Fitting a nanobody to the helices of an Hpt domain

A surface that mixes greasy side chains with hydroxyl groups and positive charges poses a chemical problem: a binder must cover the carbon without stranding polar groups away from water. The helical site on this target, an Hpt domain-containing protein from Burkholderiales, was such a surface. All the complexes here were modeled, and every binding outcome was a prediction rather than a measurement.

The target sequence: MTIVSVASFEDESEVLDRTSLAKLAQLDPSGQSRLVERVLTTYQGSLARLRQQIVVGGVGADPSALRMGVHTLKSSSASIGALQLSQLCAEVEQTLREGRTEQLPGLVAQLQREADRVDAAVRRLMAV

The starting nanobody, numbered sequentially rather than by an antibody scheme: EVQLVESGGGLVQAGGSLRLSCVASGITLSGDIVAWYRQPPGNERDWVATIIPDMTFYADSVKGRFTVSRDNAKNTLYLQMNSLEPEDTATYYCWDLDHKIWGQGTLVTVSS

The two are predicted to dock like this:
Amino acid sequence: MTIVSVASFEDESEVLDRTSLAKLAQLDPSGQSRLVERVLTTYQGSLARLRQQIVVGGVGADPSALRMGVHTLKSSSASIGALQLSQLCAEVEQTLREGRTEQLPGLVAQLQREADRVDAAVRRLMAV
Amino acid sequence: EVQLVESGGGLVQAGGSLRLSCVASGITLSGDIVAWYRQPPGNERDWVATIIPDMTFYADSVKGRFTVSRDNAKNTLYLQMNSLEPEDTATYYCWDLDHKIWGQGTLVTVSS
């Protein structure tokens, strides 16, 4: 049944909020400037860089790098509609603020799993 | 009252610079997706630049010459325009995507 590809698109919608992407598209309604593609491309690079920063900071080596990494990723993820990833970044920030470092490995692991889902969703949107 | 007010337009010689301001009242710009557009005389409104939290984007025709920025304390969006060309002549508008409001525009005229 060819409906499988439709279900896959619905899974992408759960990872990336369609309203957020539609808002970005309104800034370039003709598509002539390829704004959405450019935003997603910039986000891909940022996601890869910040994930690495979070890995290094998340093993307890650099709490400041971890805080800065999740703070940036929180904002950029929200902007493209990666709302669950943004929420997980906020939870890591809060855990750091409260000094509950024993919870960080589990939260960072959840964050990295969601980041994998977001990366895959962005790649599929950009594969035309 | 909710509004965006652009200023800083005027007449400038080619190669010159201008800084446009867009001051918001009744809403807060911080965290919003905000953009600059321009409408050349007799033409359609064109996208110029967008600021998204932590990211900025530019139309190819202005990249490297224009810089968009935001001062959250002053609730103001800026467009720094350098190396201006006659083709940059237009009425410039700011747009807040989250609140769906336009400013009234500021005219920029670049003479050759």

The binder approached mainly through its CDR2 and CDR3 loops, helped by framework residues Tyr37 and Trp47. Each trial was made on the best design so far, called the reference. Swapped residues always belonged to the binder, and the residues they touched to the target.

1. We began with P53A in CDR2, where the proline only grazed the target's Ser75 and Ser79. This swap appeared highly favorable to predicted binding and was carried forward. The alanine settled against Ser75 and Ser76, probably because removing the rigid ring let the loop sit closer to the helix.

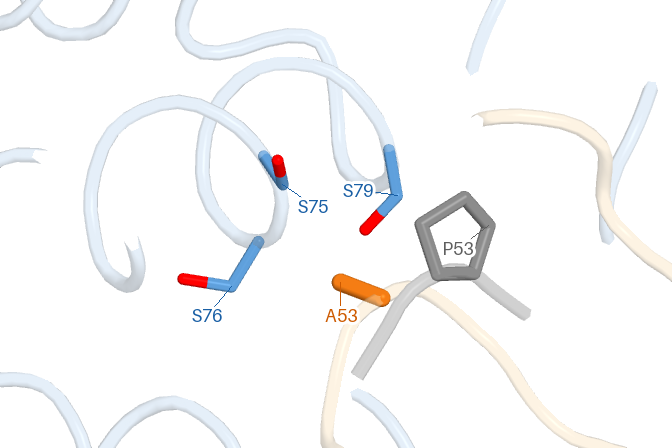
P53A beside target Ser75, Ser76 and Ser79, with the old side chain gray, the new one orange and target residues blue. In every panel, a dashed line is a polar contact in that particular model; the text follows the consensus of the predictions, so the two can differ.

2. T50Y replaced a CDR2 threonine that brushed Leu27 and Leu35. The variant was predicted to associate far less readily than the reference and was dropped. Yet the tyrosine lay against both leucines and hydrogen-bonded to the backbone of Leu27. These contacts did not explain the decline, though the large ring may have crowded the interface.

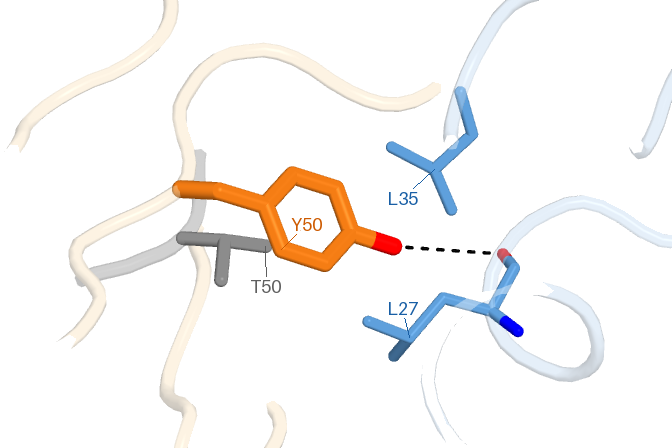
T50Y with target Leu27 and Leu35.

3. F57M/Y58I/L97I/D98L spanned two loops. In CDR2, Phe57 lay across Leu35, Arg38, Val39 and Thr42, and Tyr58 made a backbone hydrogen bond with Arg38. In CDR3, Leu97 met Lys23, Gln26 and Leu27, while Asp98 formed a salt bridge with Lys23. Predicted binding was far weaker than in the reference. No reliable complex emerged, and no single swap could be blamed.

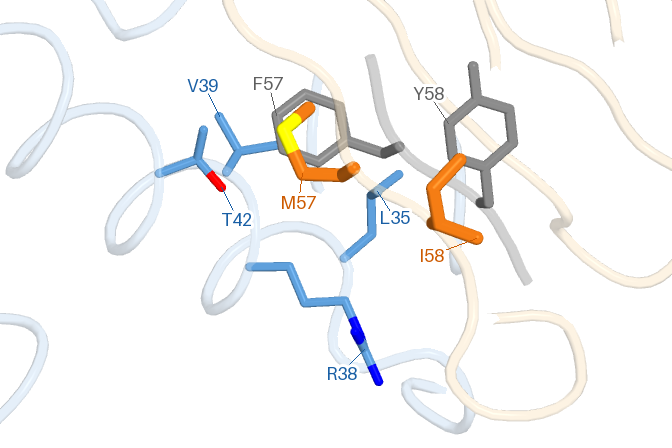
F57M/Y58I near target Leu35, Arg38, Val39 and Thr42.

4. F57R changed only the ring spanning Leu35, Arg38, Val39 and Thr42. According to the prediction, it made the binder much worse at holding the target. The variant's placement was uncertain, but arginine plausibly covered the nonpolar patch poorly and was repelled by the target's Arg38.

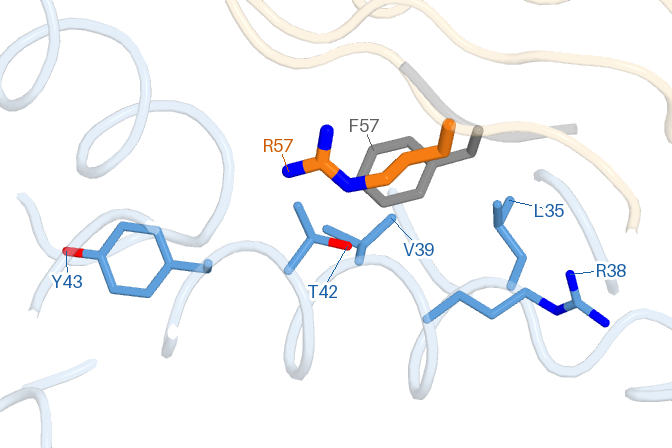
F57R among target Leu35, Arg38, Val39, Thr42 and Tyr43.

5. A35D altered a CDR1 alanine at the fringe of the target's Leu27. The computed outcome was a steep decline, with no dependable binding geometry. A carboxylate beside a leucine would likely shed water without finding a partner, so even a marginal contact could be costly to change.

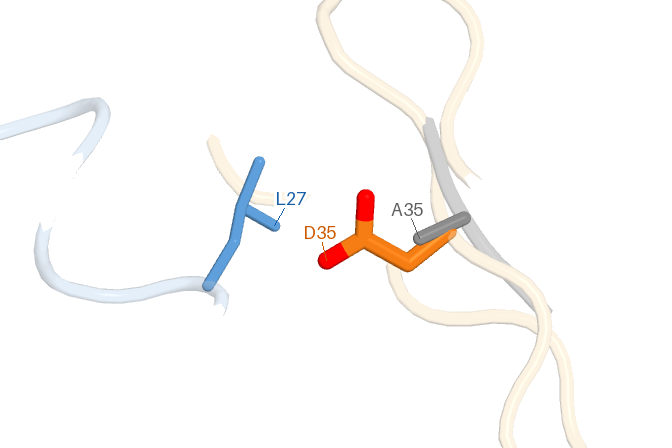
A35D near target Leu27, with the variant laid onto the earlier design's pose.

6. I33M/I52T/D54T/F57Y changed the binder's Ile33 in CDR1, which rested on Leu27, along with Ile52 on Val39, Asp54 on Thr72 and Phe57 on its patch. Together the swaps seemed strongly unfavorable to predicted binding. The model could not place this variant securely. Hydroxyl groups at positions 52 and 57, both facing Val39, were possible culprits, but neither was tested alone.

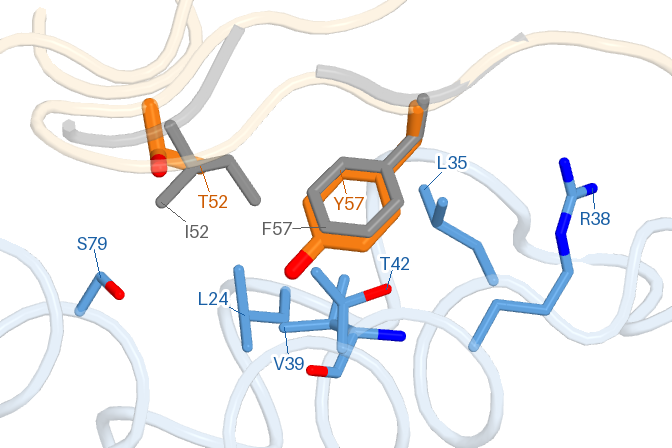
F57Y/I52T, laid onto the earlier design's pose, with target Leu24, Leu35, Arg38, Val39, Thr42 and Ser79.

7. V34L/I52L/M55F/H99N changed Ile52, against Val39, and its CDR2 neighbor Met55, against Thr42, Tyr43 and Ser76. Val34 in CDR1 and His99 in CDR3 had no lasting target contacts. The variant was predicted to associate more readily and became the reference. Leu52 kept Val39 and reached Ser76 and Ser79, Phe55 extended the methionine's contacts to Ser46, and the binder's Ile33 now met Ser79. Positions 34 and 99 stayed clear of the target. Fuller nonpolar coverage was the likely benefit, though the credit belonged to the set.

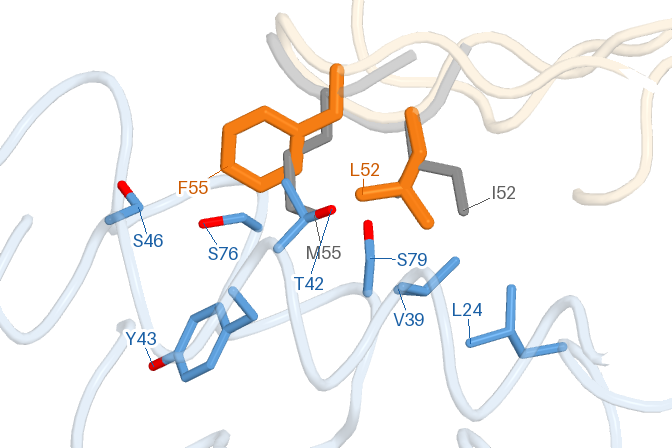
M55F/I52L with target Leu24, Val39, Thr42, Tyr43, Ser46, Ser76 and Ser79.

8. F55D replaced the new ring lying against Thr42, Tyr43, Ser46 and Ser76. Modeled binding was much weaker than in the reference, and no trustworthy arrangement was found. Those hydroxyl-bearing residues might look like partners for aspartate, but they also offered carbon surfaces, which a short, charged side chain probably could not cover.

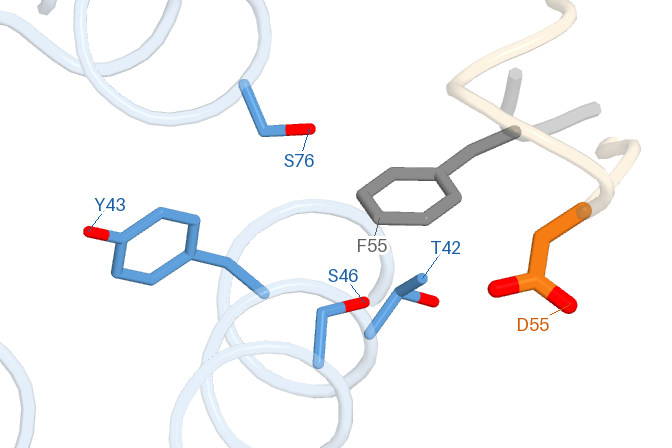
F55D beside target Thr42, Tyr43, Ser46 and Ser76.

9. A53K/F55N changed the same ring and the alanine next to Ser75 and Ser76. The pair was predicted to make the binder far worse at holding the target. With no clear docking to inspect, we could only infer that lysine was too long for the alanine's space, that asparagine covered too little, or both.

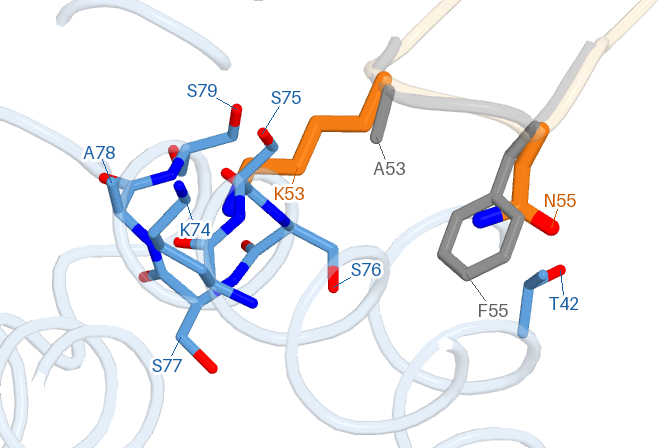
F55N/A53K, laid onto the earlier design's pose, with target Thr42 and the stretch from Lys74 to Ser79.

10. D98Q removed the CDR3 charge that paired with Lys23. The computed outcome was essentially no change, and the reference kept its aspartate. Glutamine made no persistent contact, so the salt bridge apparently contributed little, as is common when water competes for exposed charges.

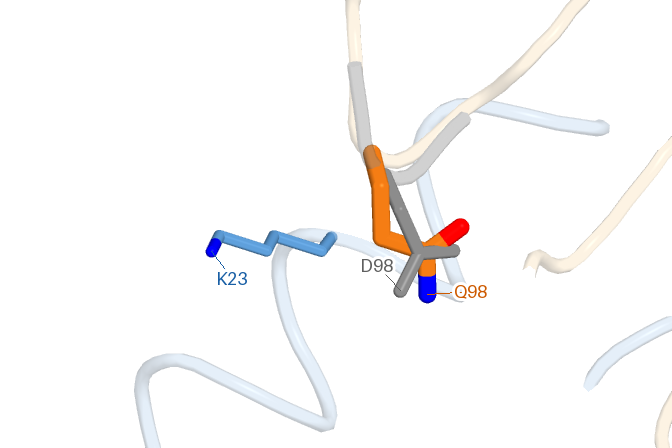
D98Q near target Lys23.

11. I33G/D54E/Y58T/D98F changed Ile33 against Ser79, Asp54 at the edge of Thr72, Tyr58 with its backbone bond to Arg38, and Asp98 opposite Lys23. The combination appeared very unfavorable to predicted binding, and its position on the target was unresolved. Glycine may have left a gap and loosened CDR1, but the other swaps could also have contributed.

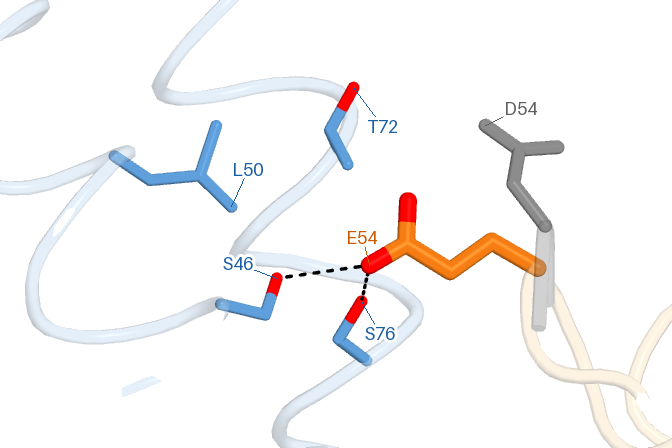
D54E with target Ser46, Leu50, Thr72 and Ser76.

12. T50I/L52N changed Thr50, lightly touching Leu27 and Leu35, and Leu52, nestled against Val39, Ser76 and Ser79. This variant was expected to associate far less readily than the reference. No convincing complex formed in the model. An amide facing Val39 could have been costly, as could extra bulk at position 50.

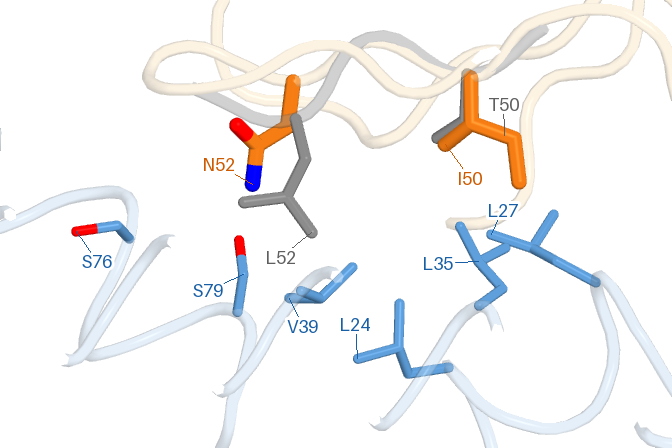
L52N/T50I, laid onto the earlier design's pose, with target Leu24, Leu27, Leu35, Val39, Ser76 and Ser79.

13. A53G/D54F replaced the alanine against Ser75 and Ser76 and the aspartate skimming Thr72. Predicted binding was far weaker than in the reference. Phe54 lay against His71 and Thr72, but Gly53 only brushed Ser75 and Ser79. Losing the methyl group may have unseated the loop, although the new ring might equally have interfered.

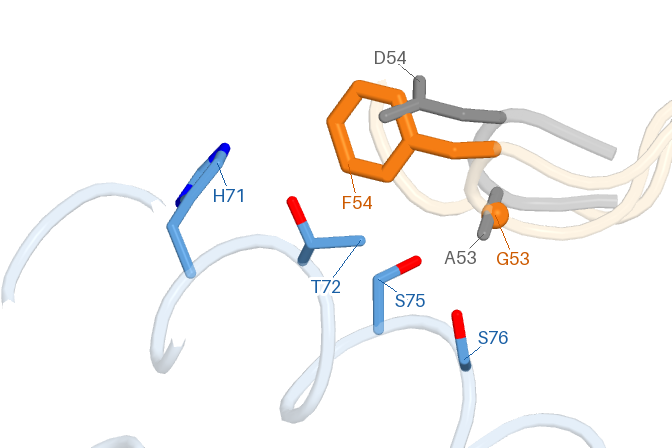
A53G/D54F with target His71, Thr72, Ser75 and Ser76.

14. A53T changed only the alanine facing Ser75 and Ser76. According to the prediction, the binder became much worse at holding the target. Threonine still touched both serines, and binder Tyr37 gained packing against Leu27, but Phe55 lost Ser76 and Asp98 lost its bridge to Lys23. The branched side chain probably nudged the loop out of its close fit.

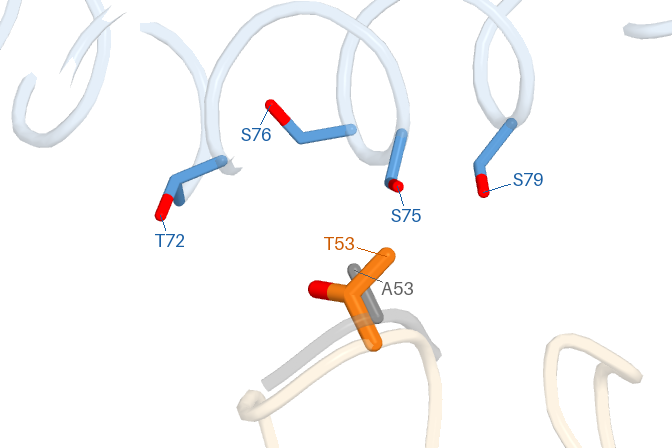
A53T with target Thr72, Ser75, Ser76 and Ser79.

15. A53L/D98Y changed that alanine again, along with the aspartate paired with Lys23. The computed outcome was a large decline, and the binder could not be reliably positioned. Crowding by leucine would fit the threonine result, though the tyrosine's share was unknown.

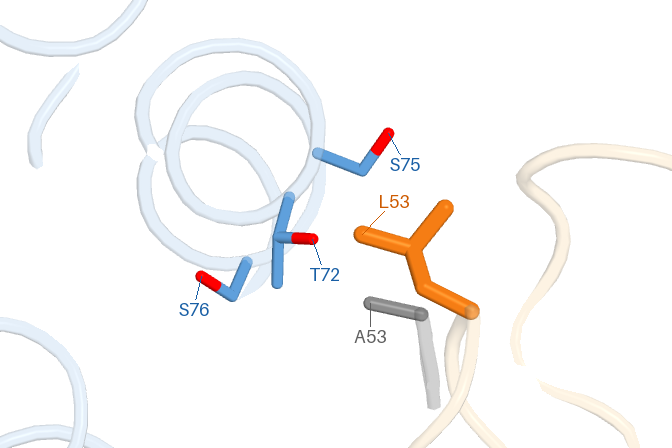
A53L, laid onto the earlier design's pose, with target Thr72, Ser75 and Ser76.

16. W95F/K100D changed two CDR3 residues: Trp95, which just reached Leu27, and Lys100, which had no regular target contact. The pair appeared favorable to predicted binding and entered the reference. Phe95 sat properly against Leu27, while Asp100 stayed out of contact. The smaller ring may have fitted better, and the charge reversal may have suited a site bearing Lys23 and Arg38, but these effects were not separated.

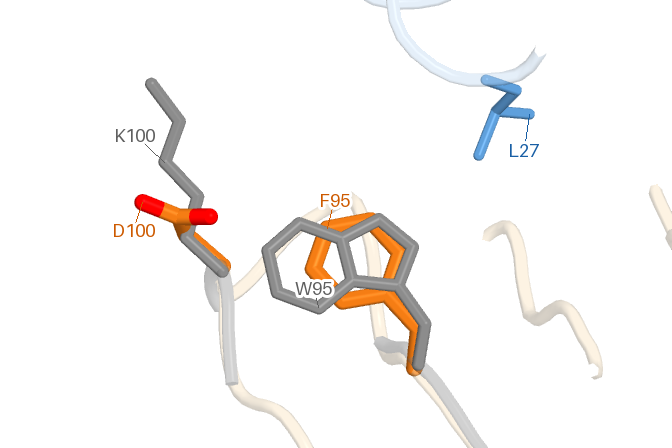
W95F/K100D with target Leu27.

17. F55H/Y58Q/L97N/D98Y changed Phe55 against Thr42, Ser46 and Ser76, Tyr58 bonded to Arg38, Leu97 against Lys23 and Leu27, and Asp98, now only grazing Lys23. The variant was predicted to associate far less readily than the reference. The binder shifted: His55 retained only Thr42, Asn97 hydrogen-bonded to Ser79, and Tyr98 met Ser75 and Ala78, while Gln58 kept the backbone bond. Binder Ser30 and Asp32 gained hydrogen bonds to His71 and Ser75, respectively, but Leu52 traded Val39 and Ser79 for Thr42, and Ala53 left Ser75. The new polar contacts apparently did not repay the lost packing.

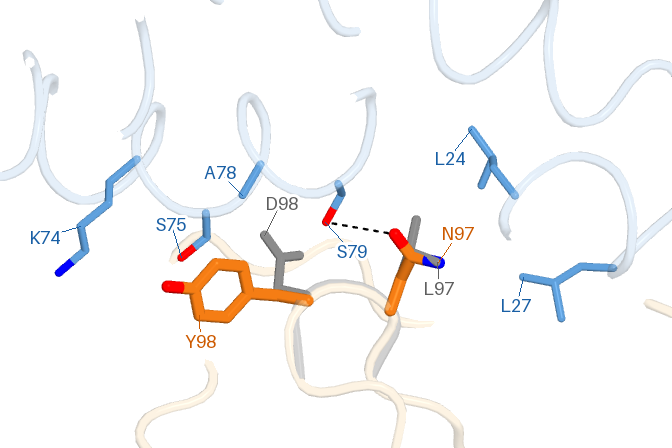
L97N/D98Y, with the old binder laid onto the new pose, near target Leu24, Leu27, Lys74, Ser75, Ala78 and Ser79.

18. A53I/F57W enlarged the alanine against Ser75 and Ser76 and the ring across Leu35, Arg38, Val39 and Thr42. Modeled binding was much weaker than in the reference. Trp57 kept those partners and added a hydrogen bond to Thr42, and positions 55, 97 and 98 gained contacts too. However, Ile53 touched only Ser75, Leu52 lost Val39 and Ser79, and Asp54 lost a hydrogen bond to Thr72. Added bulk at either position may have displaced CDR2.

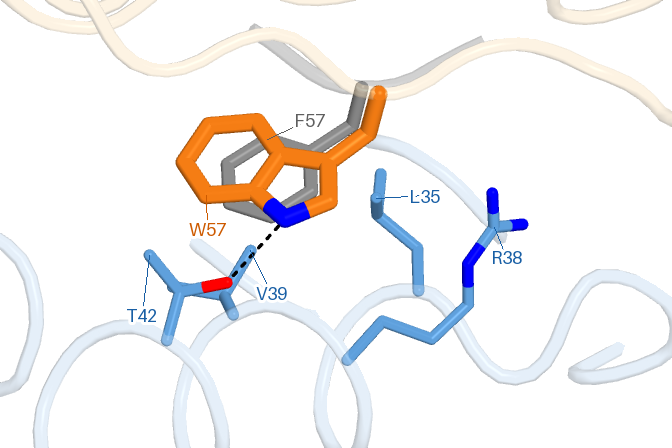
F57W with target Leu35, Arg38, Val39 and Thr42.

The best design overall came from trial 16 and carried V34L/I52L/P53A/M55F/W95F/H99N/K100D. It was predicted to bind far better than the start, with a confidently modeled interface.

Its sequence: EVQLVESGGGLVQAGGSLRLSCVASGITLSGDILAWYRQPPGNERDWVATILADFTFYADSVKGRFTVSRDNAKNTLYLQMNSLEPEDTATYYCFDLDNDIWGQGTLVTVSS

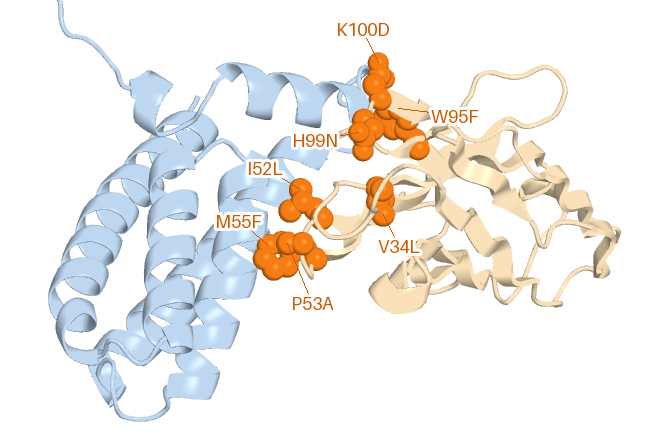
The final complex, with the target pale blue, the binder pale orange and side chains that differ from the start as orange spheres.

What did this target want? The predictions favored a closely fitting, largely nonpolar CDR2: leucine at 52 against Val39 and Ser79, a small alanine at 53 against Ser75 and Ser76, and phenylalanines at 55, over Thr42, Ser46 and Ser76, and at 57, over Leu35, Arg38, Val39 and Thr42. Binder Phe95 and Leu97 covered Leu27, with Ile33 against Ser79 and Trp47 against the target's Ser33 and Leu35. Hydrogen bonds from Tyr37 to the Leu27 backbone, Asp54 to Thr72 and the Tyr58 backbone to Arg38 completed the interface, while the salt bridge to Lys23 seemed dispensable.

Single swaps argued against aspartate at 35 or 55, arginine at 57, tyrosine at 50, and proline or threonine at 53. Combined swaps suggested, less firmly, avoiding other large residues at 53 and polar ones at 52, 55 and 97. Above all, the predictions favored preserving the snug fit of CDR2 over adding hydrogen bonds or bulk that disturbed it.